Mutating a nanobody against the copper chaperone PCu(A)C

The target was the copper chaperone PCu(A)C from Microvirga, possibly a single domain of it, with the sequence: MDRSWRSLRFVVVSALFLAAGIFSEEVWAEEDYRITNEVVLSDVRVPPAKAGGWTRITFLLENRSAERVSFGGIAVAHAGQSRIVASLGNGSTTILGSISVAPGEVLSVDGEVLWIEVDGLTEDLRPGEEVEANVSFGTAAIPISLTVEERNRVSN

The starting nanobody, numbered sequentially along its chain like the target, was: EVQLVESGGGLVQAGGSLRLSCAASGFTFGTLFEYWYRQAPGKEREWVAAIILGGATYYADSVKGRFTISRDNSKNTVYLQMNSLKPEDTAVYYCNVNLLDYDYDLYKYWGQGTQVTVSS

A model of the two together, with the target as the first chain:
């Protein structure tokens, strides 16, 4: 039940409860970045990192359109480079120039077999801050602002 | 429950061809990373080929140009077309499928293996 001290929930999960209101938590958990009305990034996670370091961005990409889209990566401001990286199953990885996503499909970018590796950071990515980025589709680059994950607990 | 069954192995003379199949059942939706490995007697298992999301294919140097990995989504089957076979291709061939679902769970499945023997 009620863990008795129920509240606790207030304590543990509740950092958000206390800050804003419970309903908001569910909203917080799903950050949607609509690239167009038909292409949506959701559940985007940007772990914090220090200048001179690196991080790995993960997300879901849903292609709701009737056309195949060519996802070309996410470039982050104040970073030396970012790359789409995939595991090859033999302990090594490869860099992909793009990923083609068919109409109606969801691409899961999980951080273990597929991720965006961002390195050469010239500034810190601090928890809770917004960072400017561009998402590439074909020859287009679409600006978005990404929120860096809240601190801590993030160990990467 | 997802299961993988390899087939298509056998005995063939050097220079010949075989097509291996890896048929899957019990699948759910998600992103697939599919691989072929092989293991000759007394040796460690060796990665041979990968087909990852979007249909991109990758090959070990020892088979590049001779082997082709492909997928037929309508049959839920991955193939390894092996041409210009050499005695050193003799091994048990295993398919391996990694399924990354929409909740980021990664599931790994292995087939039981199929023997390929290439005689001189």
């Amino acid at each position: 039940m009620d863990r008795s001290w129920r509240s606790l929930r207030f304590v543990v999960v509740s950092a958000l409860f206390l800050a804003a209101g419970i309903f908001s938590e569910e909203v917080w958990a799903e950050e949607d970045y609509r690239i167009t009305n038909e292409v949506v990034l959701s559940d985007v996670r940007v772990p914090p990192a220090k200048a001179g370091g690196w991080t790995r961005i993960t997300f879901l990409l849903e292609n709701r359109s009737a056309e195949r889209v060519s996802f070309g990566g996410i470039a982050v401001a104040h970073a030396g480079q970012s790359r789409i990286v995939a595991s090859l199953g033999n302990g090594s990885t490869t860099i992909l120039g793009s990923i083609s996503v068919a109409p109606g499909e969801v691409l899961s970018v999980d951080g273990e077999v597929l991720w965006i590796e961002v390195d050469g950071l010239t500034e810190d990515l601090r928890p809770g801050e917004e960072v400017e980025a561009n998402v590439s589709f074909g020859t287009a680059a679409i600006p978005i602002s990404l929120t860096v994950e809240e601190r801590n607990r993030v160990s990467n | 429950e997802v299961q993988l069954v390899e087939s298509g192995g056998g005995l063939v003379q050097a220079g010949g061809s075989l097509r291996l199949s890896c048929a899957a059942s019990g699948f759910t939706f998600g992103t697939l990373f599919e691989y072929w490995y092989r293991q000759a007697p007394g040796k460690e298992r060796e990665w041979v080929a990968a087909i990852i999301l979007g249909g991109a294919t990758y090959y070990a140097d020892s088979v590049k140009g001779r082997f082709t990995i492909s997928r037929d989504n309508s049959k839920n089957t991955v193939y390894l077309q092996m041409n210009s076979l050499k005695p050193e291709d003799t091994a048990v061939y295993y398919c391996n499928v990694n399924l990354l679902d929409y909740d980021y769970d990664l599931y790994k499945y292995w087939g039981q293996g199929t023997q390929v023997t290439v005689s001189s």

All structures and effects on binding described here were computed by structure prediction, and none was measured in a laboratory.

The first candidate combined G30S and L32R in CDR1 with Y102V in CDR3, and its predicted affinity turned out higher than that of the starting design. Y102 had rested against the target's V106. The smaller V102 kept that contact, reached L60 and formed a backbone-to-backbone hydrogen bond with V106. Valine favors extended backbones, which may have helped it pair with this target strand. S30 only grazed the target's E105, and R32 made no lasting contact. The binder also shifted, gaining a hydrogen bond from its T31 to E105 and losing one from its Y104 to the target's D43. No single mutation could be credited, and all three passed into the working design.

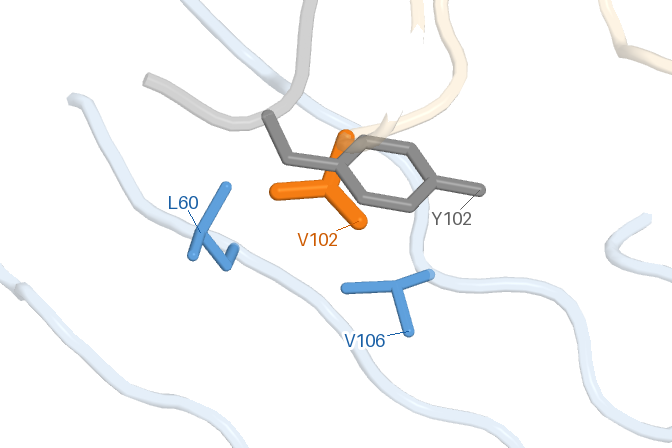
Y102V beside target residues L60 and V106, with the old side chain in gray, the new one in orange and the target's residues in blue. Throughout, dashed lines are the polar contacts of just the one model drawn; some don't hold up in repeat predictions, and the text doesn't count them.

Against the working design, G55D in CDR2 was predicted to leave binding about the same. Neither glycine nor aspartate made steady contact with the target, so the added charge presumably had little to act on. G55 was retained.

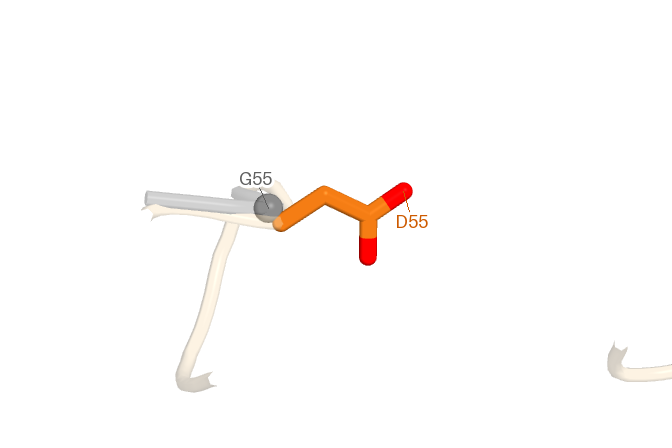
G55D, with no target residue near enough to be drawn.

Once L100I was made in CDR3, the modelled interaction was weakened. L100 had lain against the target's V113 and L114 while its backbone hydrogen-bonded to that of S108. Isoleucine touched S108, D110 and V113, but lacked that bond and the L114 contact. As the binder moved, S30 and T31 found hydrogen bonds to the target's backbone, while T31 left E105 and V102 left L60. Branching close to the backbone may have fitted less well here, though this mixed exchange did not settle the cause. Leucine stayed.

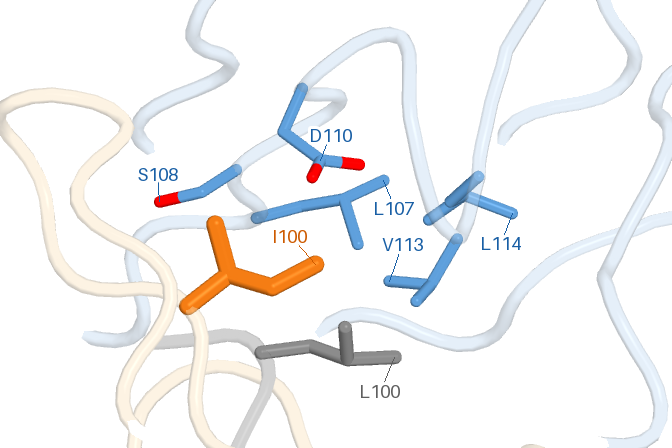
L100I with target residues L107, S108, D110, V113 and L114.

The computed effect of D101R, also in CDR3, was favorable. D101 had placed a negative charge near the target's negatively charged E105. Arginine formed a salt bridge with that glutamate and also lay against V106. Replacing repulsion with attraction was the likely benefit in this binding orientation, and R101 entered the working design.

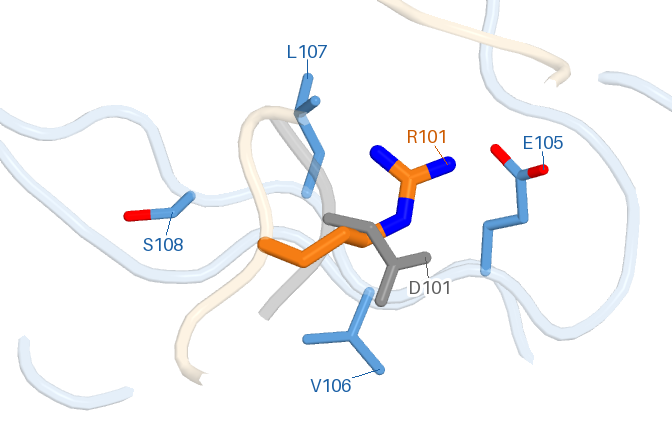
D101R with target residues E105, V106, L107 and S108.

With S30W, T31R and F33I together in CDR1, the predicted hold on the target loosened greatly. S30 and T31 had both been hydrogen-bonded to the target's E105. W30 made no steady contact, while R31 formed a salt bridge with E105 and bonded to the backbone of S100, but came close to the positive charge of the target's R68. I33 kept the phenylalanine's contact with V113 and lost that with A86. The new salt bridge was evidently not enough to offset the other changes, and the candidate was dropped.

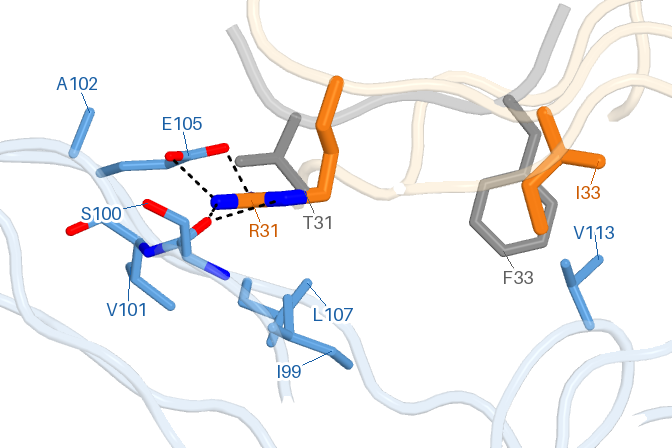
T31R and F33I with target residues including S100, E105, L107 and V113.

The next candidate paired F33I with L53T and Y58N in CDR2, and was predicted to bind more weakly than the working design. L53 had covered the target's L96 and I99, whereas threonine hardly reached L96, and I33 made only glancing contacts. Y58 had lain against the target's L88 and T94 and hydrogen-bonded to T94. In a shifted complex, N58 still touched L88 but bonded to S92 and the G89 backbone instead, and the binder's framework residue Y37 lost its own bond to G89. Smaller side chains probably covered this largely nonpolar surface less well. None was kept.

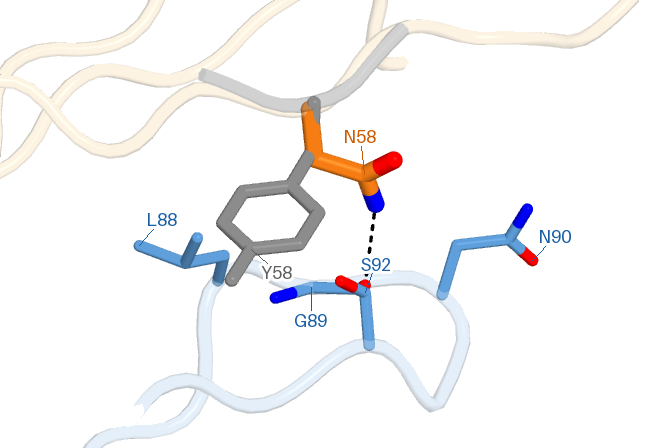
Y58N with target residues L88, G89, N90 and S92, the old binder being superimposed on the new pose.

Predicted affinity following Y58N, V102F and L106N turned out far lower. The complex could not be modelled with confidence, so only the former contacts offered clues. Besides removing the Y58 ring, the mutations put a bulky group where V102 had lightly touched the target's L60 and S108, and a polar amide where L106 had rested on its E112 and V113. The working design was unchanged.

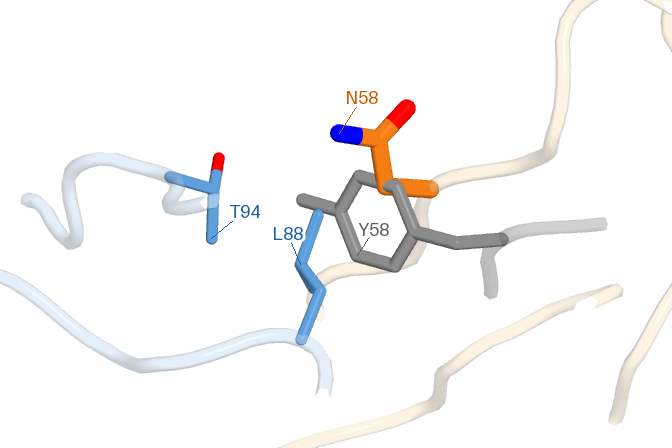
Y58N with target residues L88 and T94.

F33L and Y35I in CDR1, together with L100Y, were predicted to make a much poorer binder. No reliable placement emerged. The rings of F33 and Y35 had covered the target's A86, V113 and L88, and L100 had fitted against L107 and V113. Every replacement retained hydrophobic character, which suggested that shape mattered as well at one or more of these positions. The set was discarded.

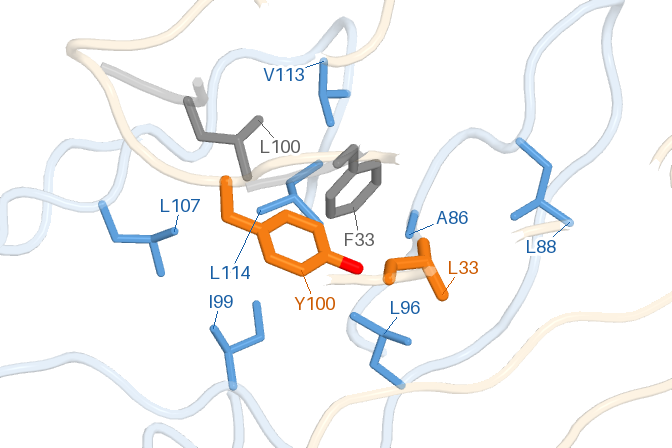
L100Y and F33L among target residues including A86, L88, L107 and V113.

Once S30H, F33Y and the CDR2 mutation I52F were made, the computed interaction was severely undermined, and the binder's position became uncertain. S30 had bonded to the target's E105, F33 had touched A86 and V113, and I52 had touched L88. Each replacement was larger, so crowding was a plausible but unconfirmed cause. None was carried forward.

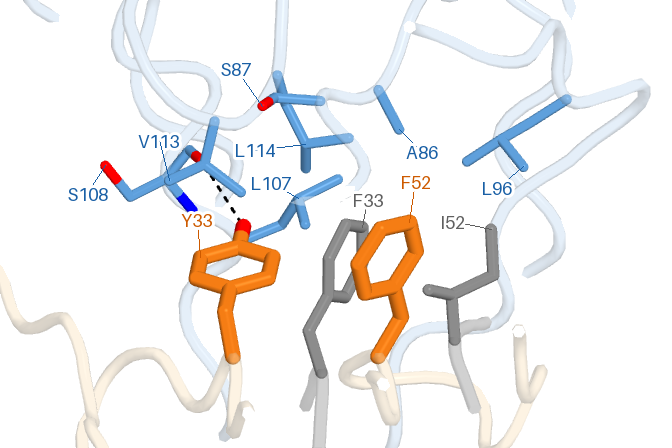
F33Y and I52F among target residues including A86, S87, L96 and V113.

For Y58F with the CDR3 mutations N98Q and R101K, the predicted effect was strongly unfavorable, with no dependable model of the complex. Phenylalanine lacked the hydroxyl with which Y58 could bond to the target's T94. Lysine kept the charge of R101 but not its reach toward E105, and glutamine lengthened a residue that had only brushed V113. These conservative changes were rejected together, their separate effects unknown.

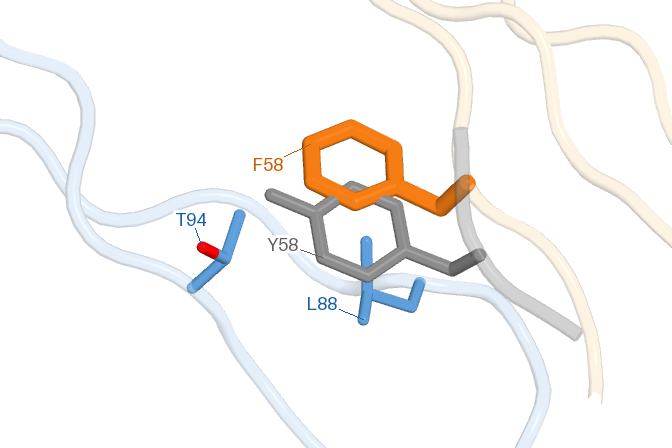
Y58F with target residues L88 and T94.

With S30V, Y58S and N98Y, the modelled hold loosened sharply, and no trustworthy arrangement was found. V30 had no hydroxyl to offer the target's E105, and S58 was probably too short to replace tyrosine against L88 and T94. Whether an aromatic residue suited position 98, near the target's V113, could not be judged in this company. The working design stood.

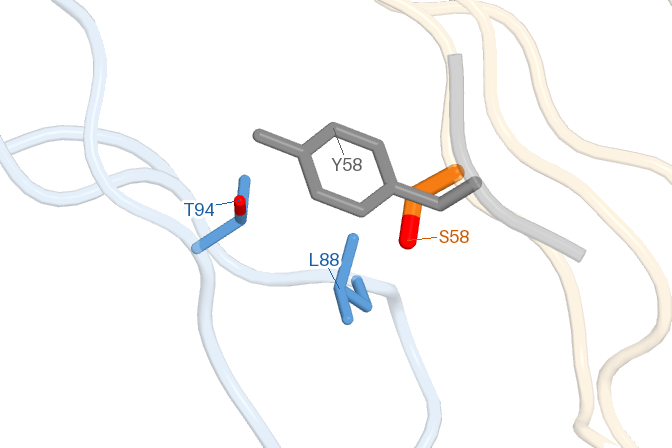
Y58S with target residues L88 and T94.

A candidate carrying S30Y, Y35V and Y58H was predicted to bind far more weakly than the working design. Its placement was too uncertain for new contacts to be read. Both Y35 and Y58 had lain against the target's L88, so shrinking them together may have uncovered that leucine, while Y30 added bulk beside E105. It too was set aside.

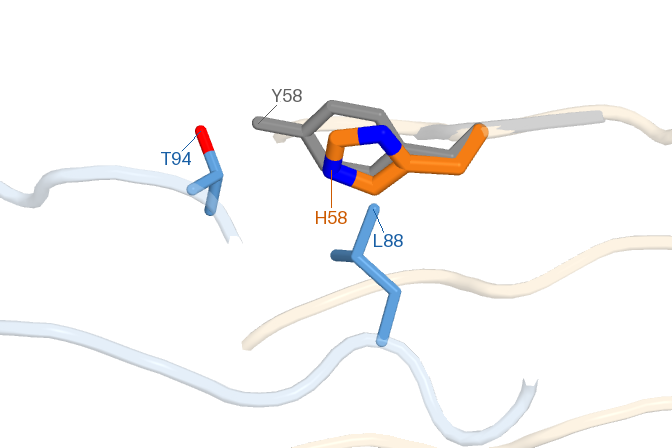
Y58H with target residues L88 and T94, the variant being superimposed on the earlier design's pose.

Computed affinity following S30D, T31I and L53A turned out much lower. D30 formed a salt bridge with the target's R68 and a backbone hydrogen bond to E105, but also brought its negative charge close to that glutamate. I31 lay against the target's V101, E105 and L107 without the hydrogen bond that threonine had made, and A53 no longer reached L96 or I99. Repulsion and lost nonpolar contact could both have contributed. The mutations were not adopted.

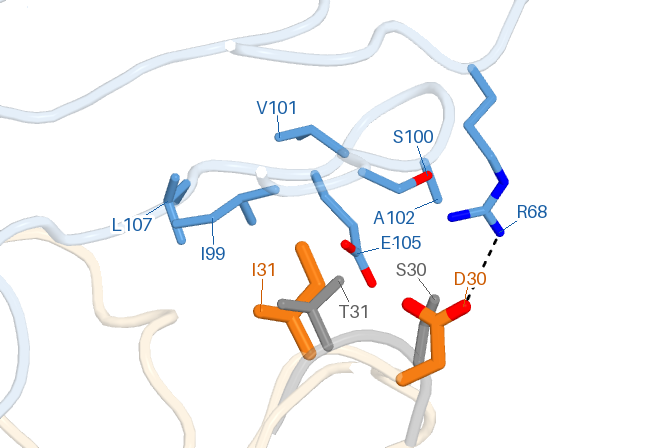
T31I and S30D with target residues including R68, V101, E105 and L107.

Three CDR3 mutations, N98W, R101D and Y107F, were predicted to yield a better binder than the working design. Where N98 had only skimmed the target's V113, the broad tryptophan ring lay against both G89 and V113. Y107 had previously covered those residues, and F107 made no steady contact. The binder shifted, and the restored D101 bonded through its backbone to the target's S108 in place of the salt bridge to E105. The binder's S30 and T31 also released E105, while T31 bonded to the backbone of S108, and Y35 to that of S87 and G89. The earlier advantage of arginine therefore seemed to depend on its surroundings. Tryptophan may have favored the new fit, but was never tested alone. All three joined the working design.

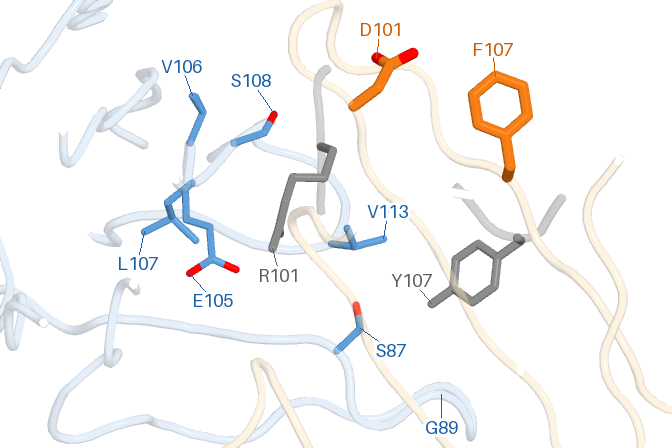
R101D and Y107F with target residues including G89, E105, S108 and V113.

Once Y58N was made on its own, the predicted interaction was badly undermined, and no credible complex remained. Y58 had by then been lying against the target's L88, T94 and L96 while hydrogen-bonding to T94. The short, polar asparagine presumably could not do both jobs. This isolated the importance of Y58, consistent with the poorer results of every combination that had replaced it, and tyrosine was retained.

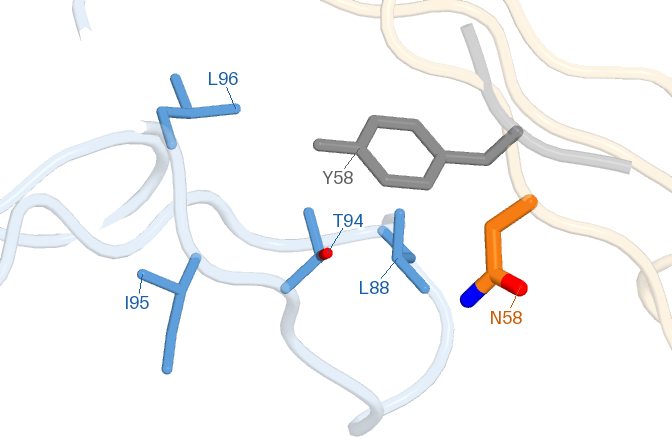
Y58N with target residues L88, T94, I95 and L96.

The best design overall thus differed from the start by G30S, L32R, N98W, Y102V and Y107F. It had a confidently modelled interface and was predicted to bind far better than the starting nanobody. Its sequence was: EVQLVESGGGLVQAGGSLRLSCAASGFTFSTRFEYWYRQAPGKEREWVAAIILGGATYYADSVKGRFTISRDNSKNTVYLQMNSLKPEDTAVYYCNVWLLDVDYDLFKYWGQGTQVTVSS

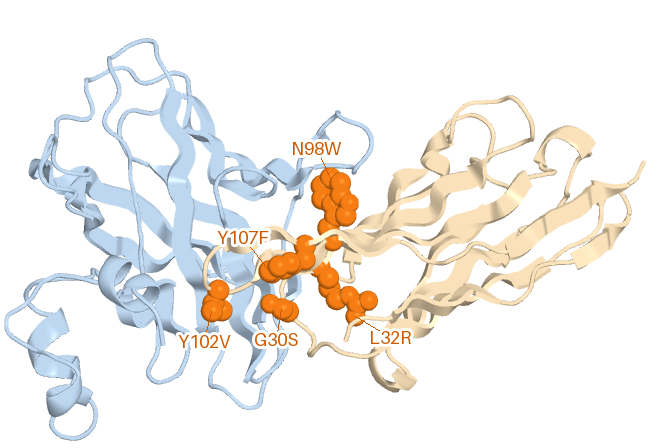
The whole final complex, with the target in pale blue, the binder in pale orange and the side chains that differ from the start as orange spheres.

For this target, the predictions favored nonpolar coverage combined with hydrogen bonds to exposed backbone. The target's loop from L88 to N90 was held by the binder's aromatic Y35, Y37 and W47, all bonded to backbone in or beside it, and by I52 against L88. Tyrosine at binder position 58 was the best-supported requirement, supplying both a ring and a hydroxyl near the target's T94. Hydrophobic L53 covered the target's L96, I99 and L114, while F33, W98 and L106 gathered around its V113.

Along the target strand from V106 to V109, the predictions favored leucine over isoleucine at binder position 100 and a compact valine at 102, with T31 and D101 bonding to S108. The binder's Y104 bonded to the target's D43 and lay against F59 and L60. A salt bridge from position 101 to the target's E105 appeared useful in one orientation but dispensable in another. The changes to avoid were replacing Y58 and, less certainly because they were tested only in combinations, shrinking F33, Y35 or L53, or adding bulk or charge at positions 30 and 31, where the target presented the opposite charges of R68 and E105.